# Minibinder mutants against an Agaricomycetes WD40 protein

The target was the anaphase-promoting complex subunit 4-like WD40 domain-containing protein from Agaricomycetes.

Target sequence: MTDVTTGQRTRKIRAHREIINSIDRTMASGSGIELIATGSDDGTVKIWEGGEEAGKQAVATFEVKCPVTSVCWSVDGNSVYVGAIDNEVHIYDLRKGEQVSSLMGHAETPTSLSLSPNGNYLLSPSFSSQTIIWDVRPFSPSPNRIHRVLQGAPAGFENTLLRGAWSKDDGGKRVALGGADRMVCIWDVDSGRILYKLPGHKGTVTAVDFHPKEPIILTGSKDGTMLLGEIEAGLNV

Starting binder: GNEPLQKFLEVLSANRGLIESGDFDAFFERAERAAEEIAAQTPDPEEAKSLSMLAENILIALRMGADAEELLELLDEARSVYN

The predicted pose of the binder on its target:
């Protein structure tokens, strides 16, 4: 398995020439082999196979030609979504071995990418404090593929890569993102409306995730703490 | 609604026979030409731009089809989504 850390190593593999900002894994379509995508400041995204081959050579390399902040696999493992400092989310197709499209609309660098449970939507916060939910279905009614533009989770001034999450229900009815205001913002995806802003941390909230079954959210902050928060199931105010 | 997009989808449907016979290059060439012609004949610049973007997205998705059967399924899906 390729180890991806910013300045840390648990397995000694020289994957990239510069900082690795993001890693994601999937199971290869049809074969069950684990595939790992790594995105780096060196302007590349590399694809690795898991197991005994993880430490040798990348099975594919995509030249984004600017620093990569985030990578995310499509649900079927055939595509990689790539956020980069050119403010674009690039879409690479593994079977064609090339970029097939780009998602354009961010005013600033996308900071992370998170796929909805059914694979239809992609959550993309950015340094502009706008978060876009992209429609990544094959056929979108939206020409520019923007499904929602969300406000409410400020990015701050420290260029921290904030990571959002989707609720684990089949449709991904809610998304959450932490902010530099020390709050966790939770939106209803269908309306784009804020449902909650949750306090508790004393520093920027950098990571969030929803519990798969319970109405619970896990949050992490630059203040060095994690909180486990209970949210009311189905509550919309 | 979206008359330019519906014209484009009608051209795709009219050329199903090229997919069925395996003439994929001819199908995509005609589709690309149709998108350009319909956009050029669309007076409203924003409507023309929207058509060009949607047509490009549709053709990218159709090119992901591995064979004629998958391509026809994708074409039927496109018609369902946009109608």
């Amino acid at each position: 398995m390729t180890d991806v850390t910013t300045g840390q190593r648990t397995r000694k593999i020289r994957a990239h020439r510069e900082i690795i900002n993001s890693i994601d894994r999937t199971m290869a379509s049809g074969s069950g082999i684990e595939l790992i995508a790594t995105g780096s400041d060196d302007g590349t995204v590399k694809i690795w196979e898991g197991g005994e081959e993880a430490g040798k050579q990348a099975v594919a390399t995509f030249e984004v030609k600017c620093p990569v902040t985030s990578v995310c696999w499509s649900v079927d493992g055939n595509s990689v979504y790539v956020g980069a400092i050119d403010n674009e989310v690039h879409i690479y197709d593994l079977r064609k071995g090339e970029q097939v499209s780009s998602l354009m609309g961010h005013a600033e660098t996308p900071t992370s990418l998170s796929l909805s449970p059914n694979g239809n939507y992609l959550l993309s916060p950015s340094f502009s404090s706008q978060t876009i939910i992209w429609d990544v279905r094959p056929f979108s009614p939206s020409p520019n593929r923007i499904h929602r533009v969300l406000q409410g989770a400020p990015a701050g001034f420290e260029n921290t890569l904030l990571r959002g999450a989707w609720s684990k229900d089949d449709g991904g009815k809610r998304v959450a993102l932490g902010g530099a205001d020390r709050m966790v913002c939770i939106w209803d995806v269908d309306s784009g409306r804020i449902l909650y802003k949750l306090p508790g941390h004393k520093g920027t909230v950098t990571a969030v995730d929803f519990h798969p079954k319970e109405p619970i959210i896990l949050t992490g902050s630059k203040d060095g703490t994690m909180l486990l928060g209970e949210i009311e199931a189905g509550l919309n105010v | 609604g979206n008359e330019p997009l519906q014209k484009f989808l009608e051209v795709l449907s009219a050329n199903r026979g090229l997919i069925e016979s395996g003439d994929f290059d001819a199908f995509f060439e005609r589709a690309e030409r149709a998108a350009e012609e319909i956009a050029a004949q669309t007076p409203d610049p924003e409507e023309a731009k929207s058509l060009s973007m949607l047509a490009e997205n549709i053709l990218i998705a159709l090119r992901m089809g591995a064979d004629a059967e998958e391509l026809l399924e994708l074409l039927d899906e496109a018609r369902s989504v946009y109608n």

All structures, and all gains or losses in binding, were computed rather than measured.

## 1. R63Q, M64Q, Y82F

On binder helix 3, R63 grazed target K96 and M64 rested on target D93. On helix 4, Y82 lay against target F139 and S140, hydrogen-bonding to the latter's backbone. The mutant's affinity was estimated to be far below that of the starting design, which remained the current lead. No reliable binding arrangement emerged, so the mutations could not be judged separately.

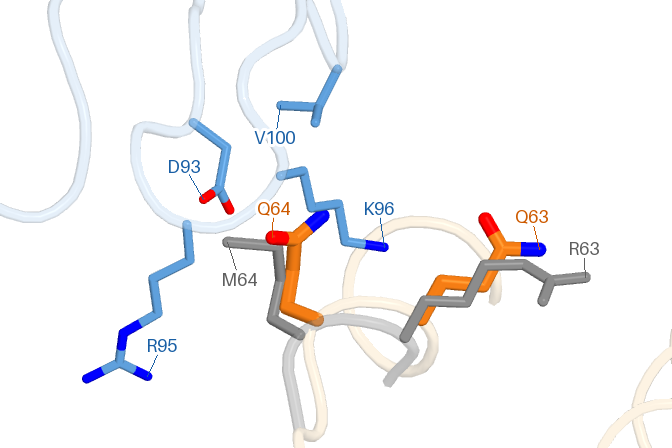
M64Q and R63Q, with old side chains gray, new ones orange, and target D93, R95, K96 and V100 blue. Only one of the repeated predictions is pictured each time, with dashes for its possible hydrogen bonds; the text goes by what most predictions agree on, which may be fewer bonds.

## 2. L54D, N57D, R63K

Along helix 3, L54 contacted target P143, N57 hydrogen-bonded to that proline's backbone, and R63 brushed target K96. Modelling suggested that these mutations might render the binder far less potent than the current lead. Its placement became uncertain. Two carboxylates may have been poor replacements for a hydrophobic side chain and an amide able to donate hydrogen bonds.

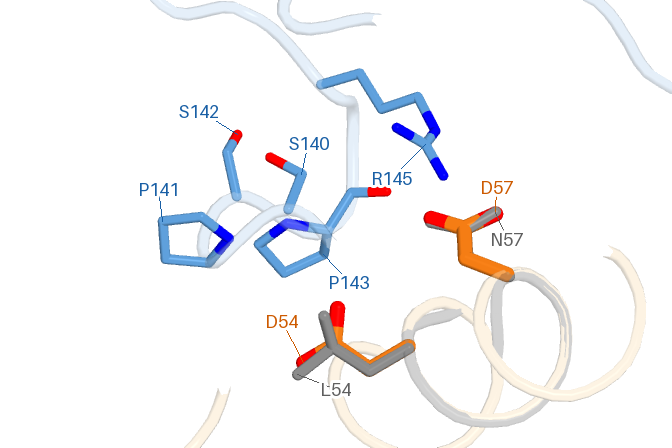
N57D and L54D, overlaid on the lead's pose, with target S140 to P143 and R145.

## 3. S50K, N57D, Y82V

S50, on helix 3, lightly touched target P143, while binder N57 and Y82 hydrogen-bonded to the target backbone at P143 and S140, respectively. The predicted effect on binding was strongly negative, and the lead was kept. The complex was poorly defined, possibly because both backbone-binding side chains had been replaced at once.

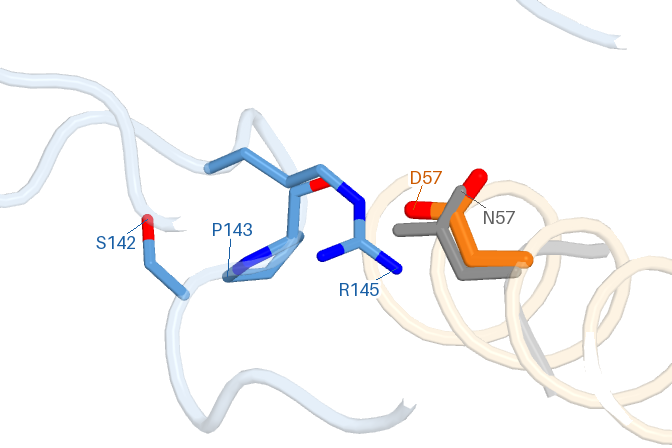
N57D, overlaid on the lead's pose, with target S142, P143 and R145.

## 4. V81F

V81, on helix 4, sat against target F139. In this model, V81F appeared to leave the binder better at binding, and the mutant became the current lead. F81 kept the contact with target F139 and also reached R137, S140 and P141, although binder L74 loosened its hold on F139. This single mutation accounted for the gain, probably because the ring covered more of the target loop than valine could.

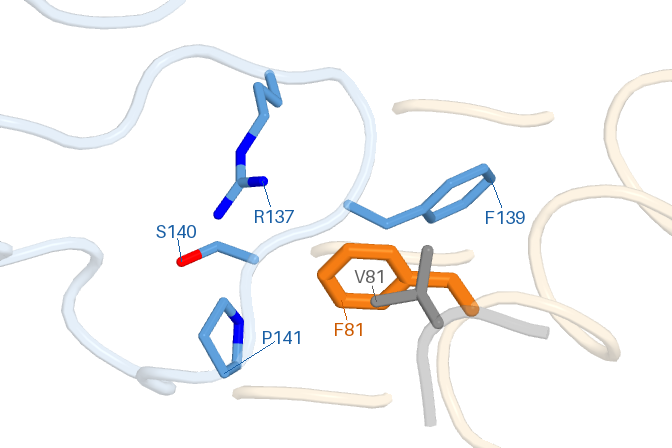
V81F with target R137, F139, S140 and P141.

## 5. S50I, L54W, I60L

On helix 3, S50 skimmed target P143, L54 pressed against it, and I60 grazed target V100 and S101. The mutant was compared with the current lead, and its predicted binding was judged worse. W54 spread across target S140 to P143 and L60 settled on target V100, while binder F81 lost target R137. The broader contacts did not readily explain the decline.

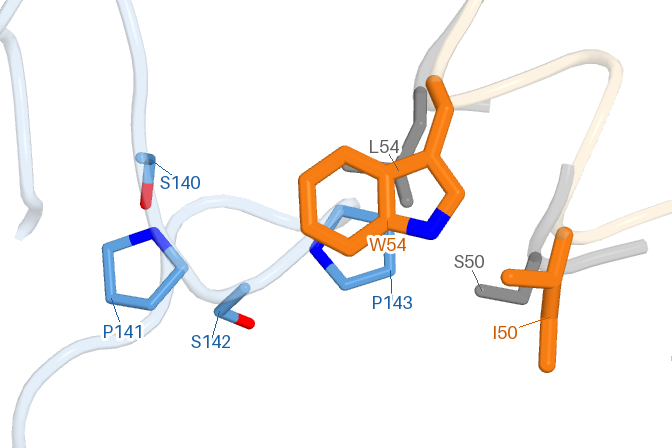
L54W and S50I with target S140 to P143.

## 6. A61D, R63K, M64L

On helix 3, A61 nestled against target P138 and F139, and M64 against target D93. The backbones of binder R63 and M64 hydrogen-bonded to target K96 and R95, respectively. Computed binding went down sharply from the current lead. D61 gained a salt bridge to target R145, while L64 touched target D93, K96 and V100 but lost the R95 bond. The cost of placing a charge against nonpolar rings may have outweighed the new bridge.

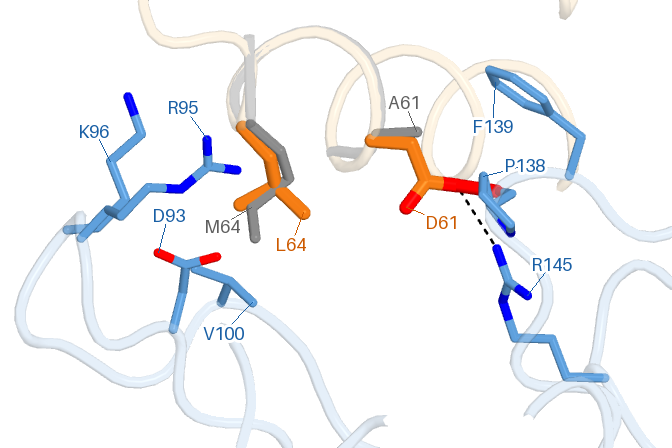
M64L and A61D with target D93, R95, K96, V100, P138, F139 and R145.

## 7. I60Q, A61I, L74F

On helix 3, I60 brushed target V100 and S101, and A61 met target P138 and F139. Helix 4's L74 just reached that same phenylalanine. Affinity was estimated to be far lower than the current lead's. No dependable pose was found. Larger side chains at 61 and 74 may have crowded target F139.

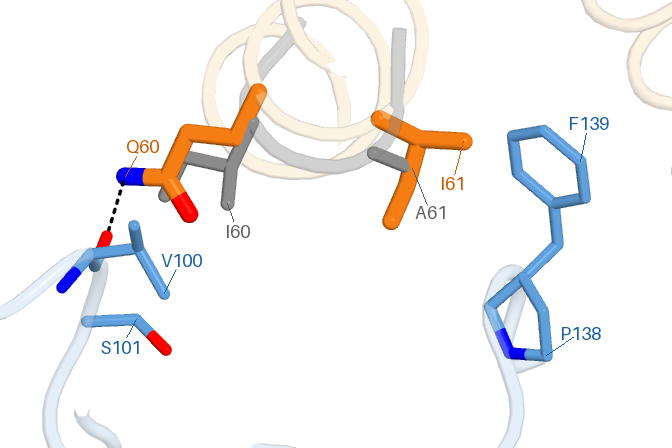
A61I and I60Q with target V100, S101, P138 and F139.

## 8. L54F, N57L, F81V

Binder L54 and N57 held target P143 by packing and a hydrogen bond, respectively, while F81 covered target R137 and F139 to P141. The mutations were predicted to make the binder much less potent than the current lead. It could not be placed with confidence. Reverting F81 presumably surrendered the earlier gain, and leucine could not supply N57's side-chain hydrogen bond.

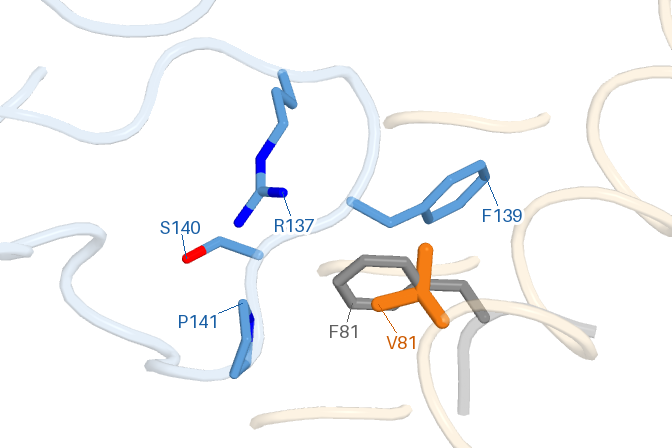
F81V with target R137, F139, S140 and P141.

## 9. I58E, E77M, A78V

I58 on helix 3 and A78 on helix 4 both contacted target F139, which binder E77 touched only lightly. Relative to the current lead, the modelled effect on binding was severely negative. The binding geometry was unresolved, but a new charge and extra bulk may have spoiled the nonpolar seat for the target's ring.

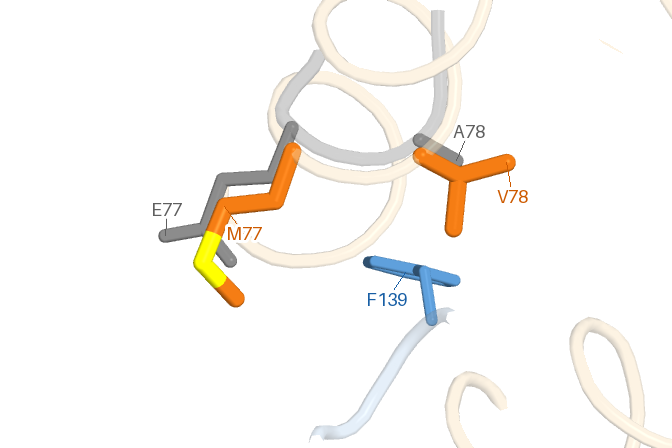
E77M and A78V, overlaid on the lead's pose, with target F139.

## 10. I58A, A61S, A66K

Binder I58 lay against target F139, and A61 against target P138 and F139. A66, in the loop after helix 3, had no steady partner. In this model, the mutant appeared far worse at binding than the current lead. A58 still touched target F139 and S61 added a hydrogen bond to the backbone of target P138, but K66 sat near target R95. Charge repulsion and reduced hydrophobic bulk were both plausible causes.

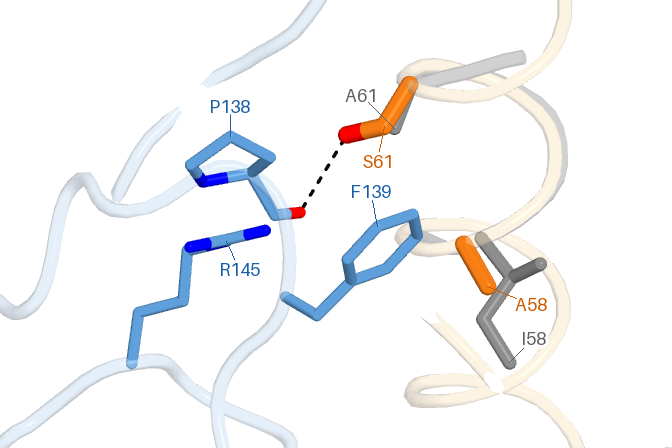
A61S and I58A with target P138, F139 and R145.

## 11. I58Y, I60F, M64N

On helix 3, I58 contacted target F139 and I60 skimmed target V100 and S101. M64 rested on target D93, its backbone bonded to target R95. Set against the current lead, the mutant's predicted binding was judged far worse. No convincing complex resulted, perhaps because two added aromatic rings were too bulky for this face of the helix.

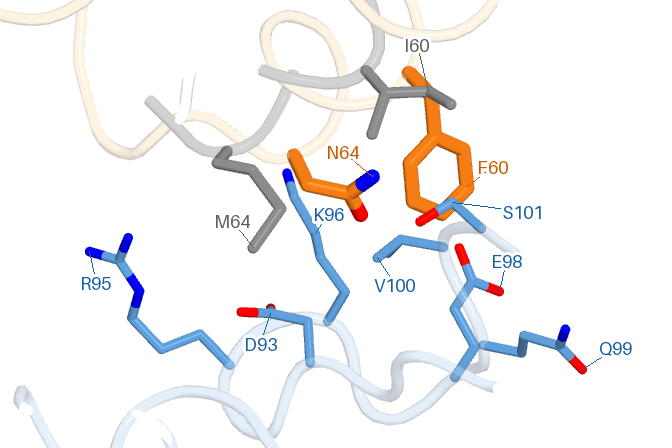
M64N and I60F, overlaid on the lead's pose, with target D93, R95, V100 and S101.

## 12. L54Y, M64R, A66P

Binder L54 lay on target P143, M64 engaged target D93 and R95, and loop residue A66 made no lasting contact. Predicted binding went up, and this mutant became the current lead, with F81 retained.

Y54 packed along target P141 to P143 and hydrogen-bonded to the P141 backbone. R64 formed a salt bridge with target D93, hydrogen-bonded to target S79 and contacted target V100. P66 found no steady partner, while binder L74 regained its packing against target F139. Tyrosine's hydroxyl and arginine's charge likely suited these polar partners, though no mutation was tested alone.

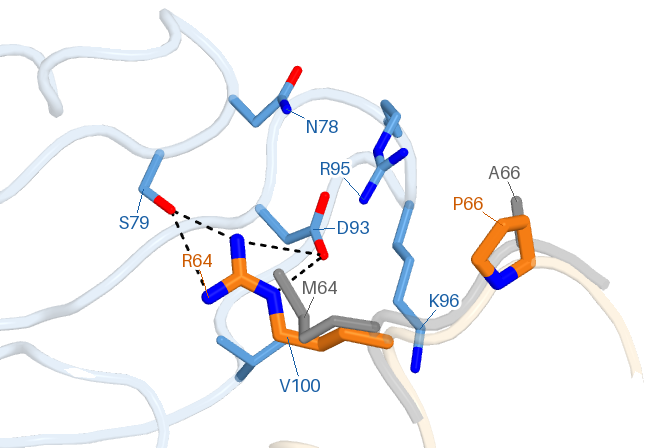
M64R and A66P with target N78, S79, D93, R95, K96 and V100.

## 13. R64K, L74H, F81Y

Binder R64 engaged target S79, D93 and V100. On helix 4, L74 met target F139, and F81 covered target R137 and F139 to P141. Estimated affinity fell far below the current lead's. K64 only grazed target S79 and D93, without a salt bridge, and H74 scarcely reached target F139. Y81 lost target R137, and binder A61 lost target P138. Positive charge alone seemed unable to reproduce arginine's contacts, although the helix 4 mutations may also have contributed.

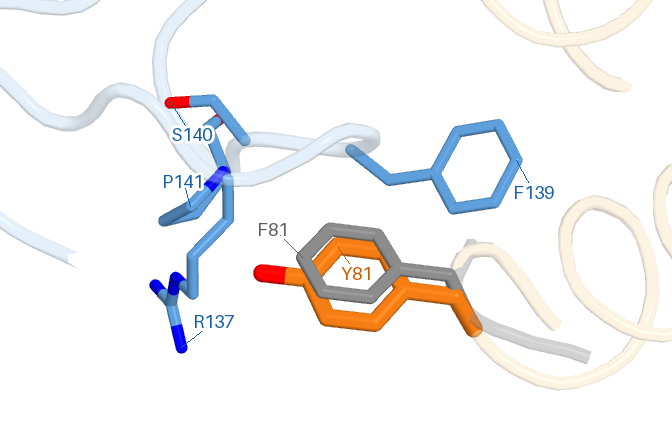
F81Y with target R137, F139, S140 and P141.

## 14. I60M, R64L, A78T

Binder I60 brushed target V100 and S101, R64 bonded to target S79 and D93, and A78 abutted target F139. The prediction was that these mutations might leave the binder far less potent than the current lead. Its pose was uncertain. Leucine could not make arginine's polar bonds, and branched threonine may have fitted poorly beside the target's ring.

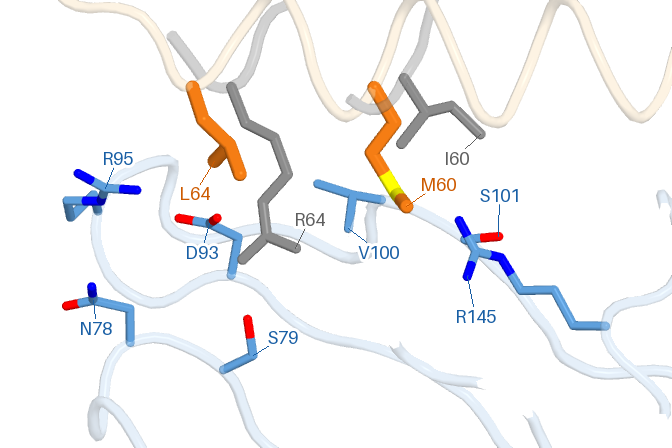
R64L and I60M with target S79, D93, V100 and S101.

## 15. L51F, R63S, G65A

L51 on helix 3 and G65 in the following loop had no steady target contact, while R63 grazed target K96. The computed effect on binding was positive, and all three mutations joined the current lead. S63 hydrogen-bonded to target K96, and binder R64 gained a hydrogen bond to the backbone of target N78. Removing a positive charge beside the lysine may have helped. F51 and A65 still lacked steady contacts, so any contribution from them was probably indirect.

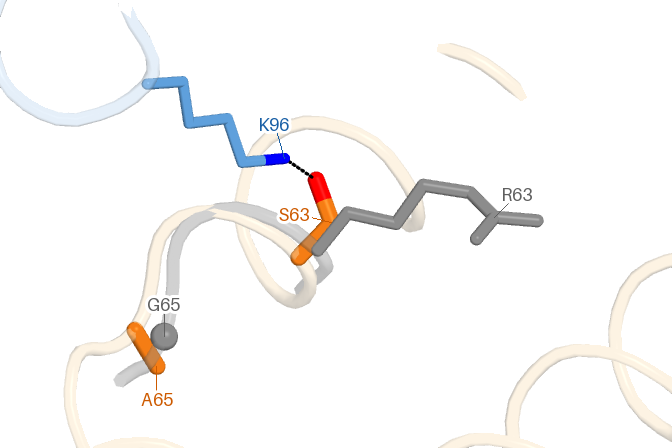
R63S and G65A with target K96.

## 16. R64L, E77A, A78S

Binder R64 bonded to target N78, S79 and D93. On helix 4, A78 sat against target F139 and E77 skimmed it. In this model, the mutations appeared to leave the binder much worse at binding than the current lead. No trustworthy arrangement emerged. Loss of arginine's polar network was a likely factor, as in mutant 14, though position 78 changed both times.

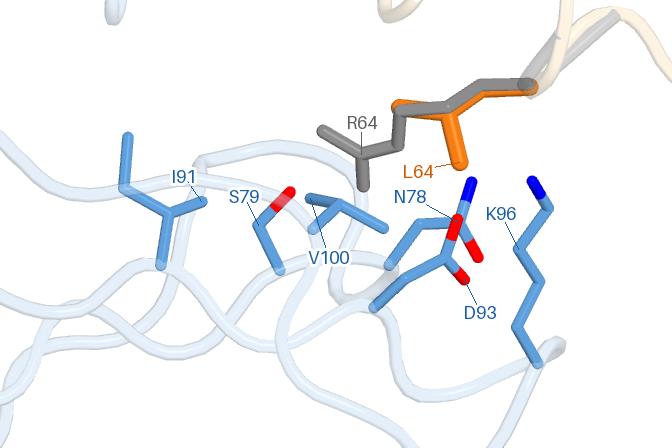
R64L, overlaid on the lead's pose, with target N78, S79, D93 and V100.

## 17. R64K, F81M, Y82L

Binder R64 held target N78, S79 and D93. On helix 4, F81 covered target F139 to P141, while Y82 contacted target F139 and hydrogen-bonded to the S140 backbone. Compared with the current lead, the mutant's predicted binding was judged far worse. Its position on the target was unresolved, plausibly because it had given up two aromatic rings, a hydroxyl and arginine's branched set of hydrogen-bond donors.

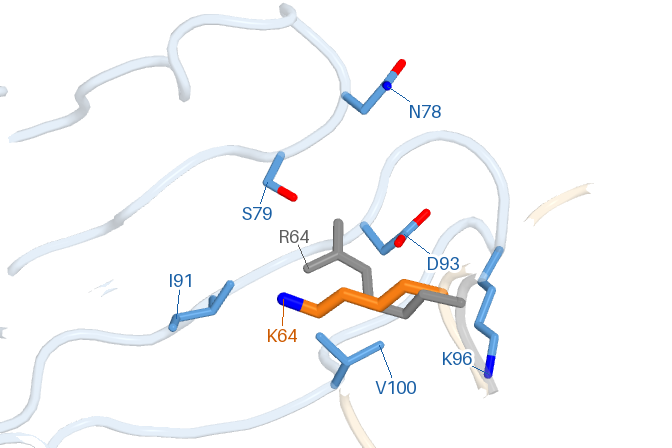
R64K with target N78, S79, D93 and V100.

## Final design and target preferences

Mutant 15 was the best overall, with predicted binding far better than the start's and a confidently modelled interface. It carried L51F, L54Y, R63S, M64R, G65A, A66P and V81F.

Final binder: GNEPLQKFLEVLSANRGLIESGDFDAFFERAERAAEEIAAQTPDPEEAKSFSMYAENILIALSRAPDAEELLELLDEARSFYN

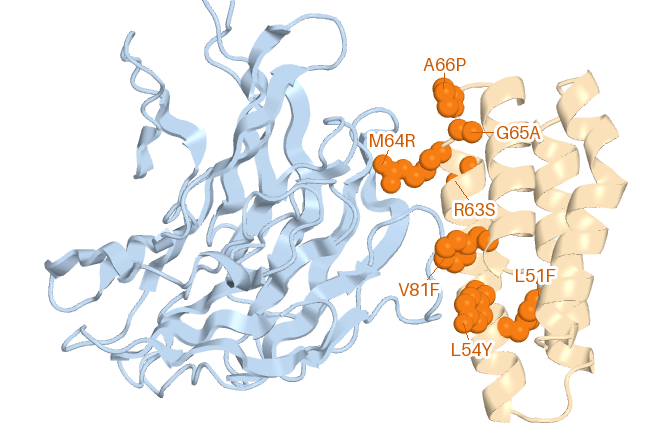
The final complex, with the target pale blue, the binder pale orange and side chains differing from the start as orange spheres.

The predictions favored a nonpolar seat for target F139, built from aliphatic I58 and L74, small A61 and A78, and aromatic F81 and Y82 on the binder. Of the mutations kept, only V81F was tested alone. Along the same target loop, binder Y82, Y54 and N57 hydrogen-bonded to the backbone at S140, P141 and P143, respectively, while binder M53 covered target P143 and N144.

At the other patch, the predictions favored arginine at binder position 64, facing target N78, S79 and D93. Beside it, small polar S63 suited target K96, and hydrophobic I60 lay on target V100.

They disfavored combinations that put acidic residues at binder positions 54, 57, 58 or 61, enlarged A61 or A78, placed lysine near target R95, or replaced N57, R64, F81 or Y82. Those mutations always came in groups, so each warning remained an inference.